# Minibinder variants against a Paracoccaceae antibiotic biosynthesis monooxygenase

The starting design was an 84-residue minibinder that set two helices and a loop against an antibiotic biosynthesis monooxygenase from Paracoccaceae.

Target sequence: MHFIVNHLPIRADADWPEMARRFGDFAAGLKVSRPGVTSALLLRAGEEEAIVIVGYADLATLKDVSSNVAAPWFAENIRPYLSGPAARSVGEMLAGFA

Starting binder: SKERSRELNRKGMELYEEMEKKGGVFMGNMYLYPSNLSKEDLKKFIAEFEELAKFEPESKREKVFKQELKEHAEELKKELKEMQ

Backbone model:
Amino acid sequence: MHFIVNHLPIRADADWPEMARRFGDFAAGLKVSRPGVTSALLLRAGEEEAIVIVGYADLATLKDVSSNVAAPWFAENIRPYLSGPAARSVGEMLAGFA
Amino acid sequence: SKERSRELNRKGMELYEEMEKKGGVFMGNMYLYPSNLSKEDLKKFIAEFEELAKFEPESKREKVFKQELKEHAEELKKELKEMQ
Repeated sequence: MHFIVNHLPIRADADWPEMARRFGDFAAGLKVSRPGVTSALLLRAGEEEAIVIVGYADLATLKDVSSNVAAPWFAENIRPYLSGPAARSVGEMLAGFA
Repeated sequence: SKERSRELNRKGMELYEEMEKKGGVFMGNMYLYPSNLSKEDLKKFIAEFEELAKFEPESKREKVFKQELKEHAEELKKELKEMQ
């Protein structure tokens, strides 16, 4: 299982409820359409900072979904809320549950 | 400072957008390799990523961002070497 962690700098004037609604709708759609997506979380990490965590069953699913589904959707729906580039980390789950 | 952070964010956004326009391979705001960049553009973006990565990070996000910029430069250097 692998995770992508995105640190998002958020505009001071961002509509957090609307951003969260957009993400929630997308995540619900992913859960149904892409069973290899194991989790999709939007966290408020501060007034101007969000963290997005997406879990994938394997690297093939990570590459396919992140490139062909998540990235185009983020560019259209989340990028307008950003005050700068997302900062991205990828990690393999070594322990825990999800 | 807020002014420093805003300037860093703006420069970062401009660099990623310019690379995307030149045919870099992307996932929205996240970049994947290999790219479709020319040799000339690879050399240019290597230098630009390396220069932008010189800032001193002041947050967890900035630490991750600095490391990501360094990784982009290294992956583009690998791509350039493979073209030679």

Binder helix 1 lay over target G84 and P85, with its E17 and E20 forming salt bridges to target R79. The loop reached target A71, A86 and R88. Helix 3 covered target strand residues H7, P9 and A87 and hydrogen-bonded to the backbone nearby. All structures and binding effects were computed rather than measured.

## 1. N29→D + R61→Y

The double mutant N29→D + R61→Y ranked worse than the start. Binder N29 had rested on target A86, while binder R61 lay against target H7 and P9 and hydrogen-bonded to the P85 backbone. The variant could not be placed reliably, leaving the cause unresolved.

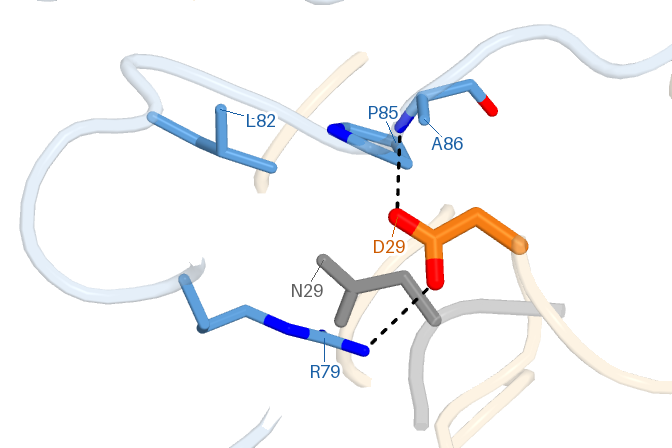
N29→D near target P85 and A86, with the old side chain gray, the new one orange and target residues blue. Only one of the repeated predictions is pictured each time, with dashes for its possible hydrogen bonds; the description keeps to bonds found in a majority of the models.

## 2. M27→K

M27→K was predicted to weaken binding, so the start remained the current lead. The loop methionine had contacted target A71. A positive charge may suit that spot poorly, but no dependable pose was obtained.

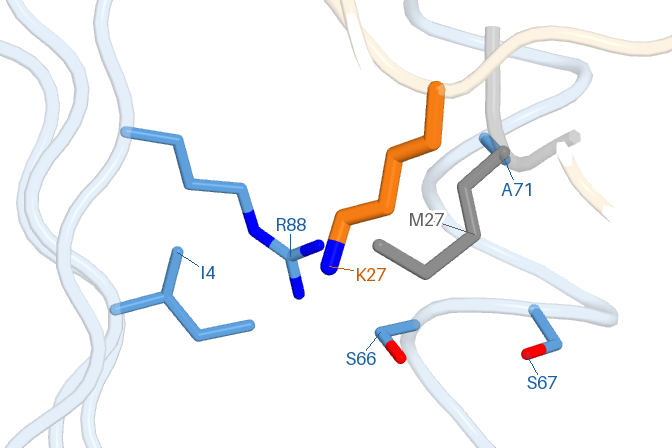
M27→K near target S66, S67 and A71.

## 3. E68→Q

With E68→Q, predicted binding was far stronger, and this design became the current lead. The helix 3 glutamate had hydrogen-bonded to the backbone of target R88; glutamine bonded to that of A86 too. Its amide can both donate and accept hydrogen bonds, which probably suits exposed backbone.

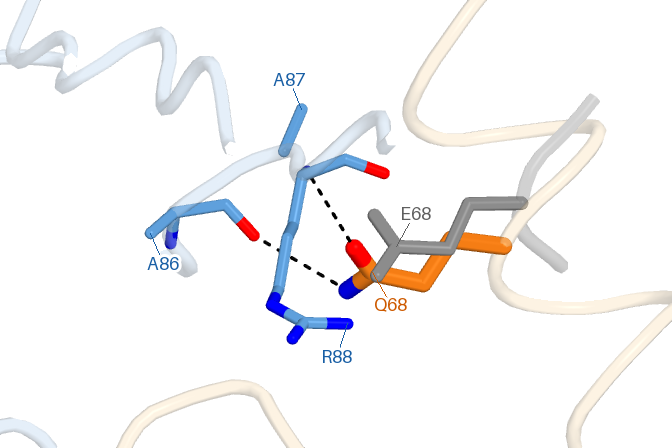
E68→Q beside target A86, A87 and R88.

## 4. K60→I

K60→I ranked better and was carried forward. Both side chains only grazed target H7 from helix 3, so the contacts do not explain the gain.

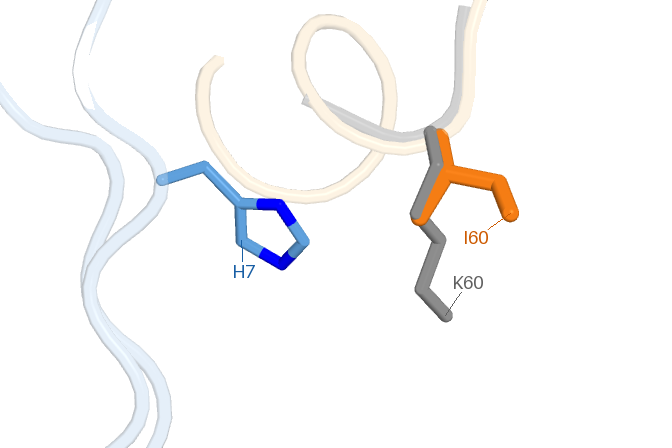
K60→I beside target H7.

## 5. V64→Q

V64→Q was predicted to destabilize the complex greatly. The helix 3 valine had nestled against target A87 and R88, whereas glutamine hydrogen-bonded to target H7 and S89. Those bonds apparently did not repay the loss of compact nonpolar packing.

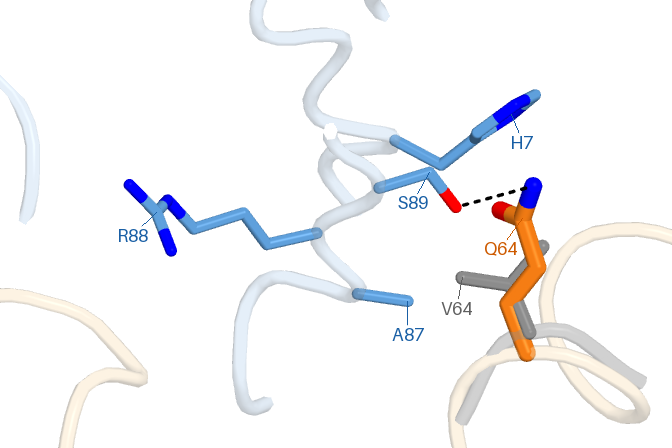
V64→Q among target H7, A87, R88 and S89.

## 6. M27→E + I60→N

M27→E + I60→N left predicted binding about the same and was not kept. Binder residue 27 went from brushing target A71 and A75 to brushing S67 and A71, and binder residue 60 lost its faint contact with target H7. Both positions seemed peripheral in this pose.

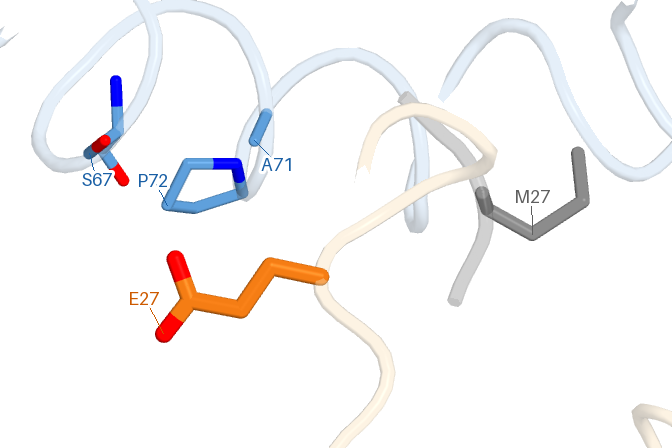
M27→E near target S67, A71 and P72, with the old binder overlaid on the new pose.

## 7. N29→L + Y31→E

The predicted effect of N29→L + Y31→E was strongly positive, and both loop mutations entered the current lead. Asparagine had only skimmed target R88, but leucine settled against target S66, S67 and A71. Binder F26 also gained contact with A71, and binder K2 and E17 formed salt bridges to target E47 and R79, respectively.

Binder residue 31 had no lasting contact before or after. Leucine anchoring the loop is therefore a plausible explanation, although neither mutation was tested alone.

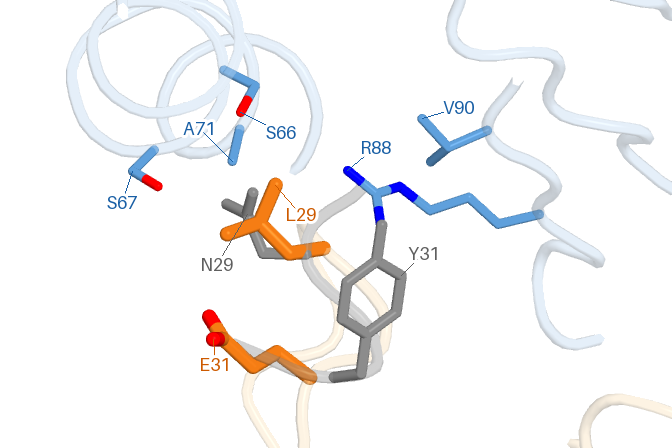
N29→L + Y31→E with target S66, S67, A71 and R88.

## 8. M27→Y

M27→Y ranked worse than the current lead. The loop methionine now lay against target R79; tyrosine kept that contact and added a hydrogen bond to the target G84 backbone. However, binder M13 lost target P85 and binder R61 lost target E49, suggesting that accommodating the ring disturbed other contacts.

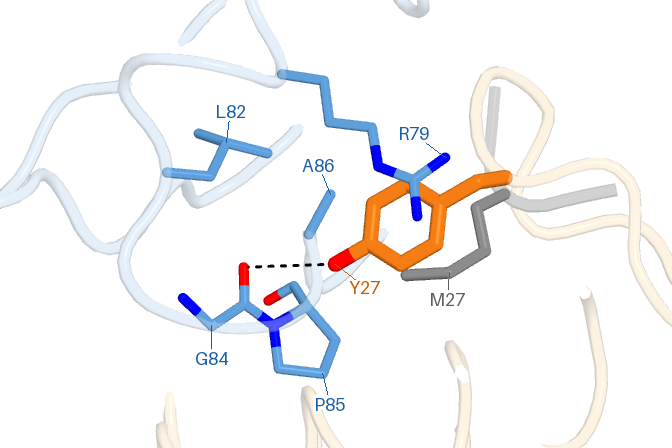
M27→Y near target R79, G84 and P85.

## 9. E20→Y + F65→L

Predicted binding was far weaker with E20→Y + F65→L. Tyrosine gave up a helix 1 salt bridge to target R79, while leucine in helix 3 still touched target P85, as phenylalanine had. The pose also shifted. The lost charge pair, the smaller side chain at binder position 65, or both could be responsible.

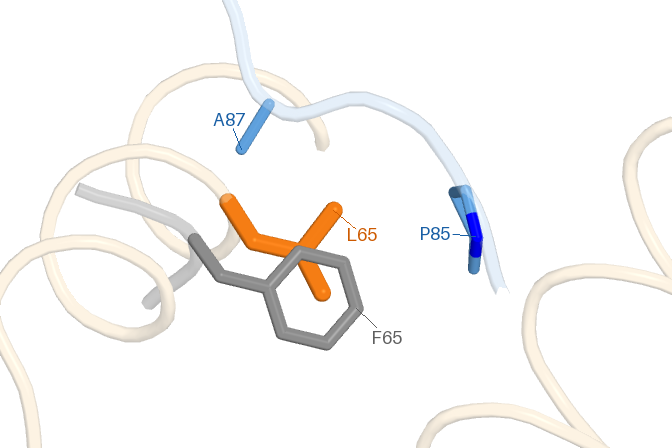
F65→L beside target P85 and A87.

## 10. M13→Q

M13→Q had a negative predicted effect. The helix 1 methionine had spanned target G84 and P85, but glutamine reached only G84, and several binder loop contacts disappeared. A polar amide is probably a poorer partner for the proline ring.

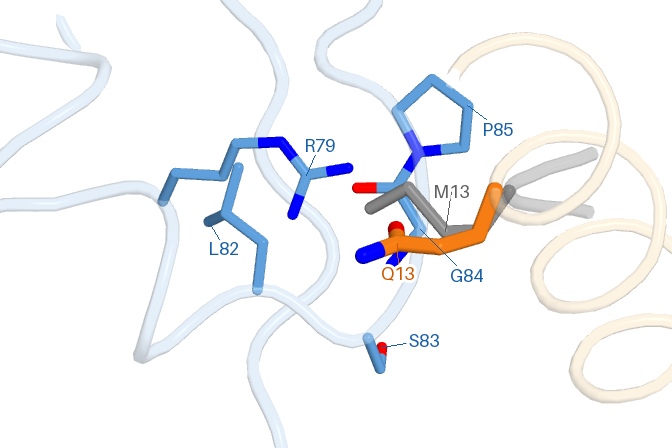
M13→Q near target G84 and P85.

## 11. M13→I + L29→R

Together, M13→I + L29→R ranked far worse. Isoleucine retained target G84 and P85, but arginine kept only target A71, losing leucine's contacts with S66 and S67. A long, charged side chain may fit that patch badly, though both mutations could have contributed.

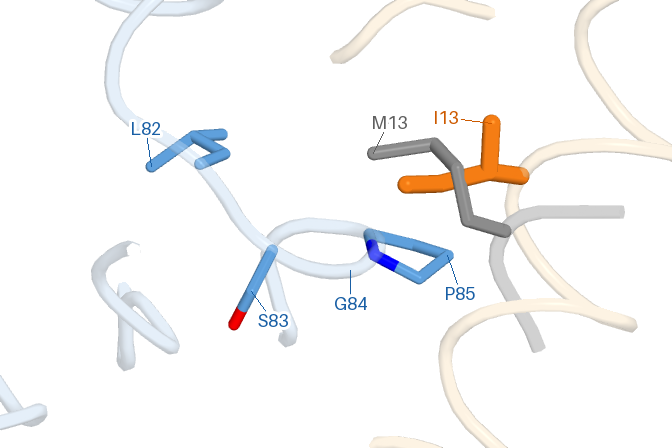
M13→I near target L82, S83, G84 and P85.

## 12. Q68→E

The reversion Q68→E was predicted to weaken binding sharply. Glutamate held the backbone hydrogen bond to target R88 but lost the one to A86, again pointing to the value of an amide donor. Binder L29 also left target S66 and S67, and new hydrogen bonds there from binder E31 did not compensate.

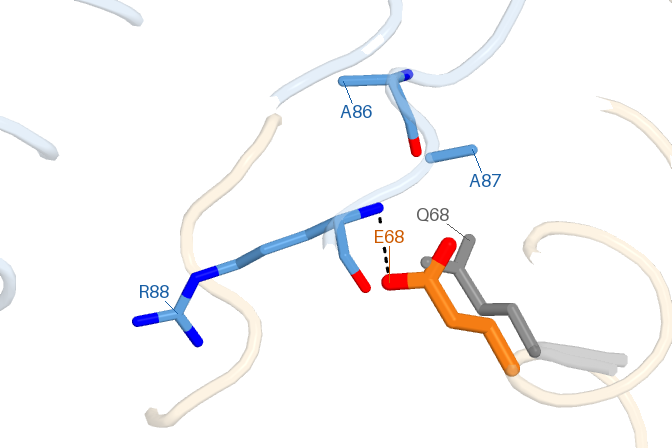
Q68→E beside target A86, A87 and R88.

## 13. G28→K

G28→K ranked far worse. The loop glycine had lightly touched target A71, while lysine found no stable partner. Binder F26 and M27 lost target A71 and R79, respectively. The loop may need glycine's small size or backbone freedom to position its neighbours.

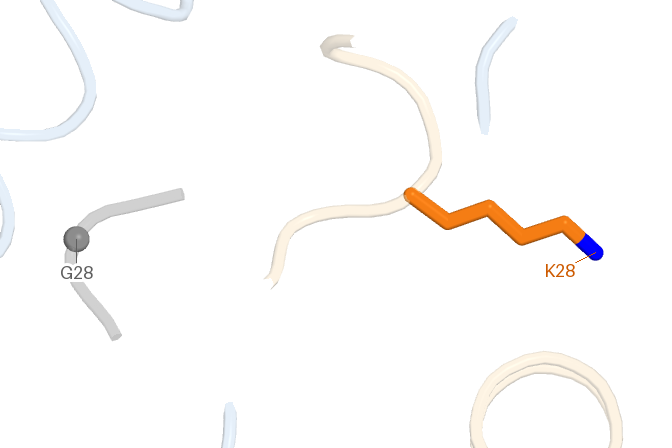
G28→K, with the old binder overlaid on the new pose.

## 14. M13→I

On its own, M13→I gave weaker predicted binding. Isoleucine contacted target G84 but missed P85. It had reached both in design 11, so the shorter, branched side chain may cover this patch less reliably than methionine. The milder penalty here suggests that L29→R added to that design's loss.

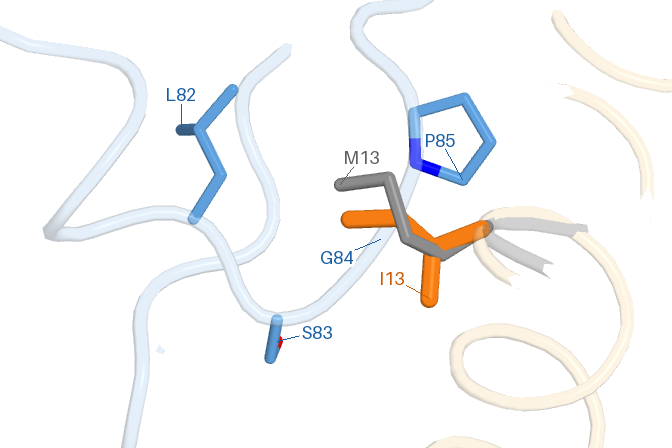
M13→I beside target G84 and P85.

## 15. F26→W

F26→W was predicted to destabilize the complex. Phenylalanine had sat on target A71, whereas tryptophan moved to target R79 and P85. Binder M27 and M13 lost their respective contacts with those residues, so the larger ring may have displaced useful packing.

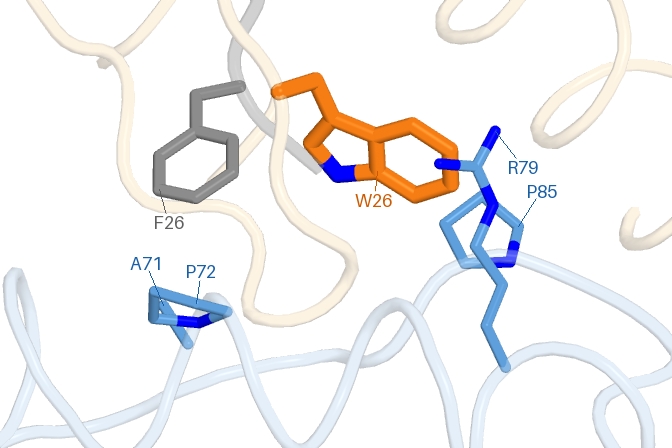
F26→W among target A71, P72, R79 and P85.

## 16. G28→R + R61→V

For G28→R + R61→V, the predicted effect was strongly negative. The new loop arginine hydrogen-bonded to the target S67 backbone and lay against A71 and P72, but binder L29 lost target S66 and S67. In helix 3, valine kept target H7 without reaching P9 or E49. Either loop rearrangement or lost reach could explain the result.

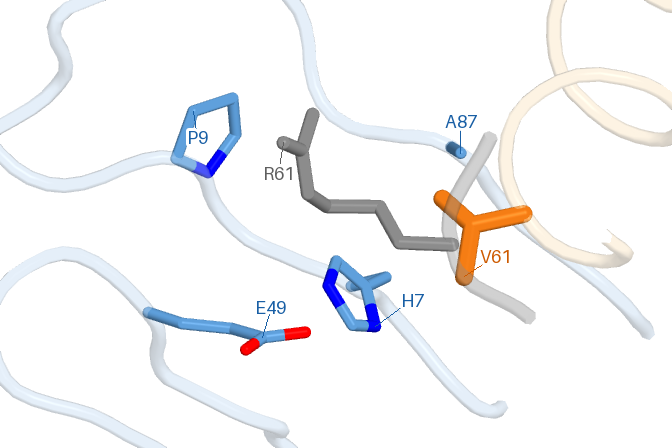
R61→V near target H7, P9 and E49.

## 17. E17→Y + Q68→V

E17→Y + Q68→V was predicted to weaken binding greatly. Tyrosine replaced a helix 1 salt bridge to target R79 with a glancing contact. Valine, whose side chain cannot hydrogen-bond, lost the backbone links to target A86 and R88. The costs of these polar losses could not be separated.

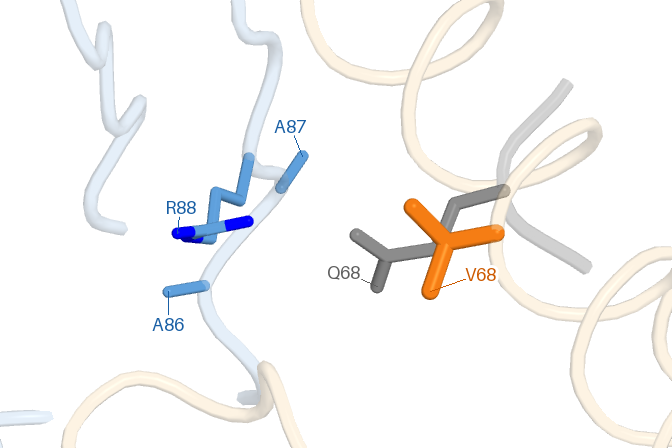
Q68→V beside target A86, A87 and R88.

## 18. E20→Q + Q68→Y

The design carrying E20→Q + Q68→Y ranked far worse. Neutral glutamine lost the salt bridge to target R79, and tyrosine leaned on target R88 without the former backbone hydrogen bonds. Packing apparently could not replace the combined polar interactions.

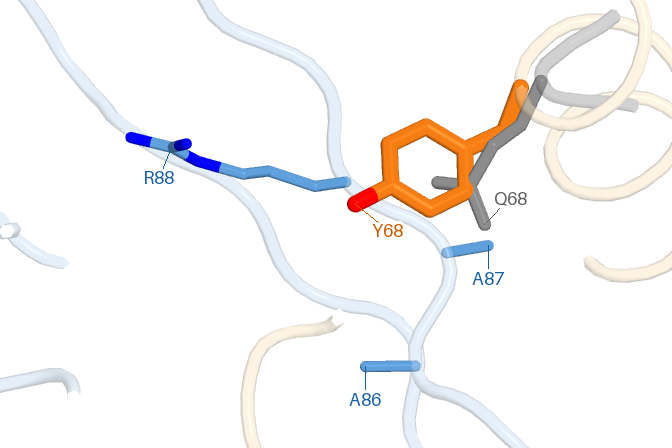
Q68→Y beside target A86, A87 and R88.

## The best design

Design 7 was the best overall and ranked far better than the start. It carried N29→L + Y31→E + K60→I + E68→Q, and its interface was predicted with confidence.

Final binder: SKERSRELNRKGMELYEEMEKKGGVFMGLMELYPSNLSKEDLKKFIAEFEELAKFEPESIREKVFKQQLKEHAEELKKELKEMQ

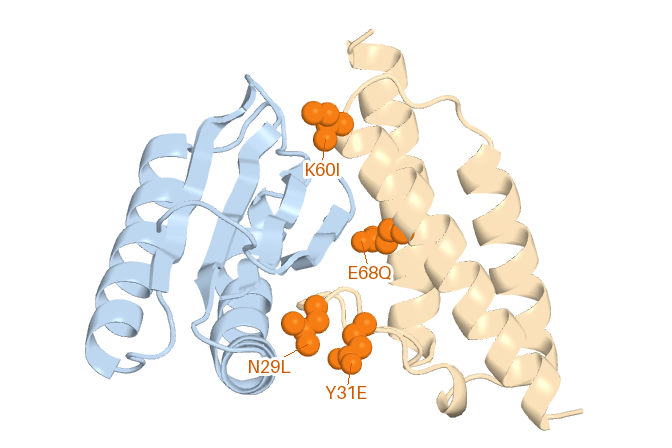
The whole final complex, with the target pale blue, the binder pale orange and side chains that differ from the start as orange spheres.

## What this target wants from a binder

The predictions most clearly favor glutamine at binder position 68, hydrogen-bonded to the backbone of target A86 and R88, and compact, nonpolar valine at binder position 64. They also favor methionine at binder position 13, over target G84 and P85. In the binder loop, they prefer F26, M27, G28 and L29, which present hydrophobic side chains to target S66, S67, A71 and R79 around a glycine. Isoleucine outranked lysine at binder position 60, for unclear reasons.

Evidence from paired mutations alone supports acidic binder residues 17 and 20 facing target R79, a long arginine at binder position 61 across target H7, P9 and E49, and phenylalanine at binder position 65 on target P85.

On the binder, the predictions argue against glutamate at 68, glutamine at 13 or 64, isoleucine at 13, bulkier rings at 26 or 27, and basic residues at 27 through 29. Extra hydrogen bonds were not favored when they came at the expense of existing packing.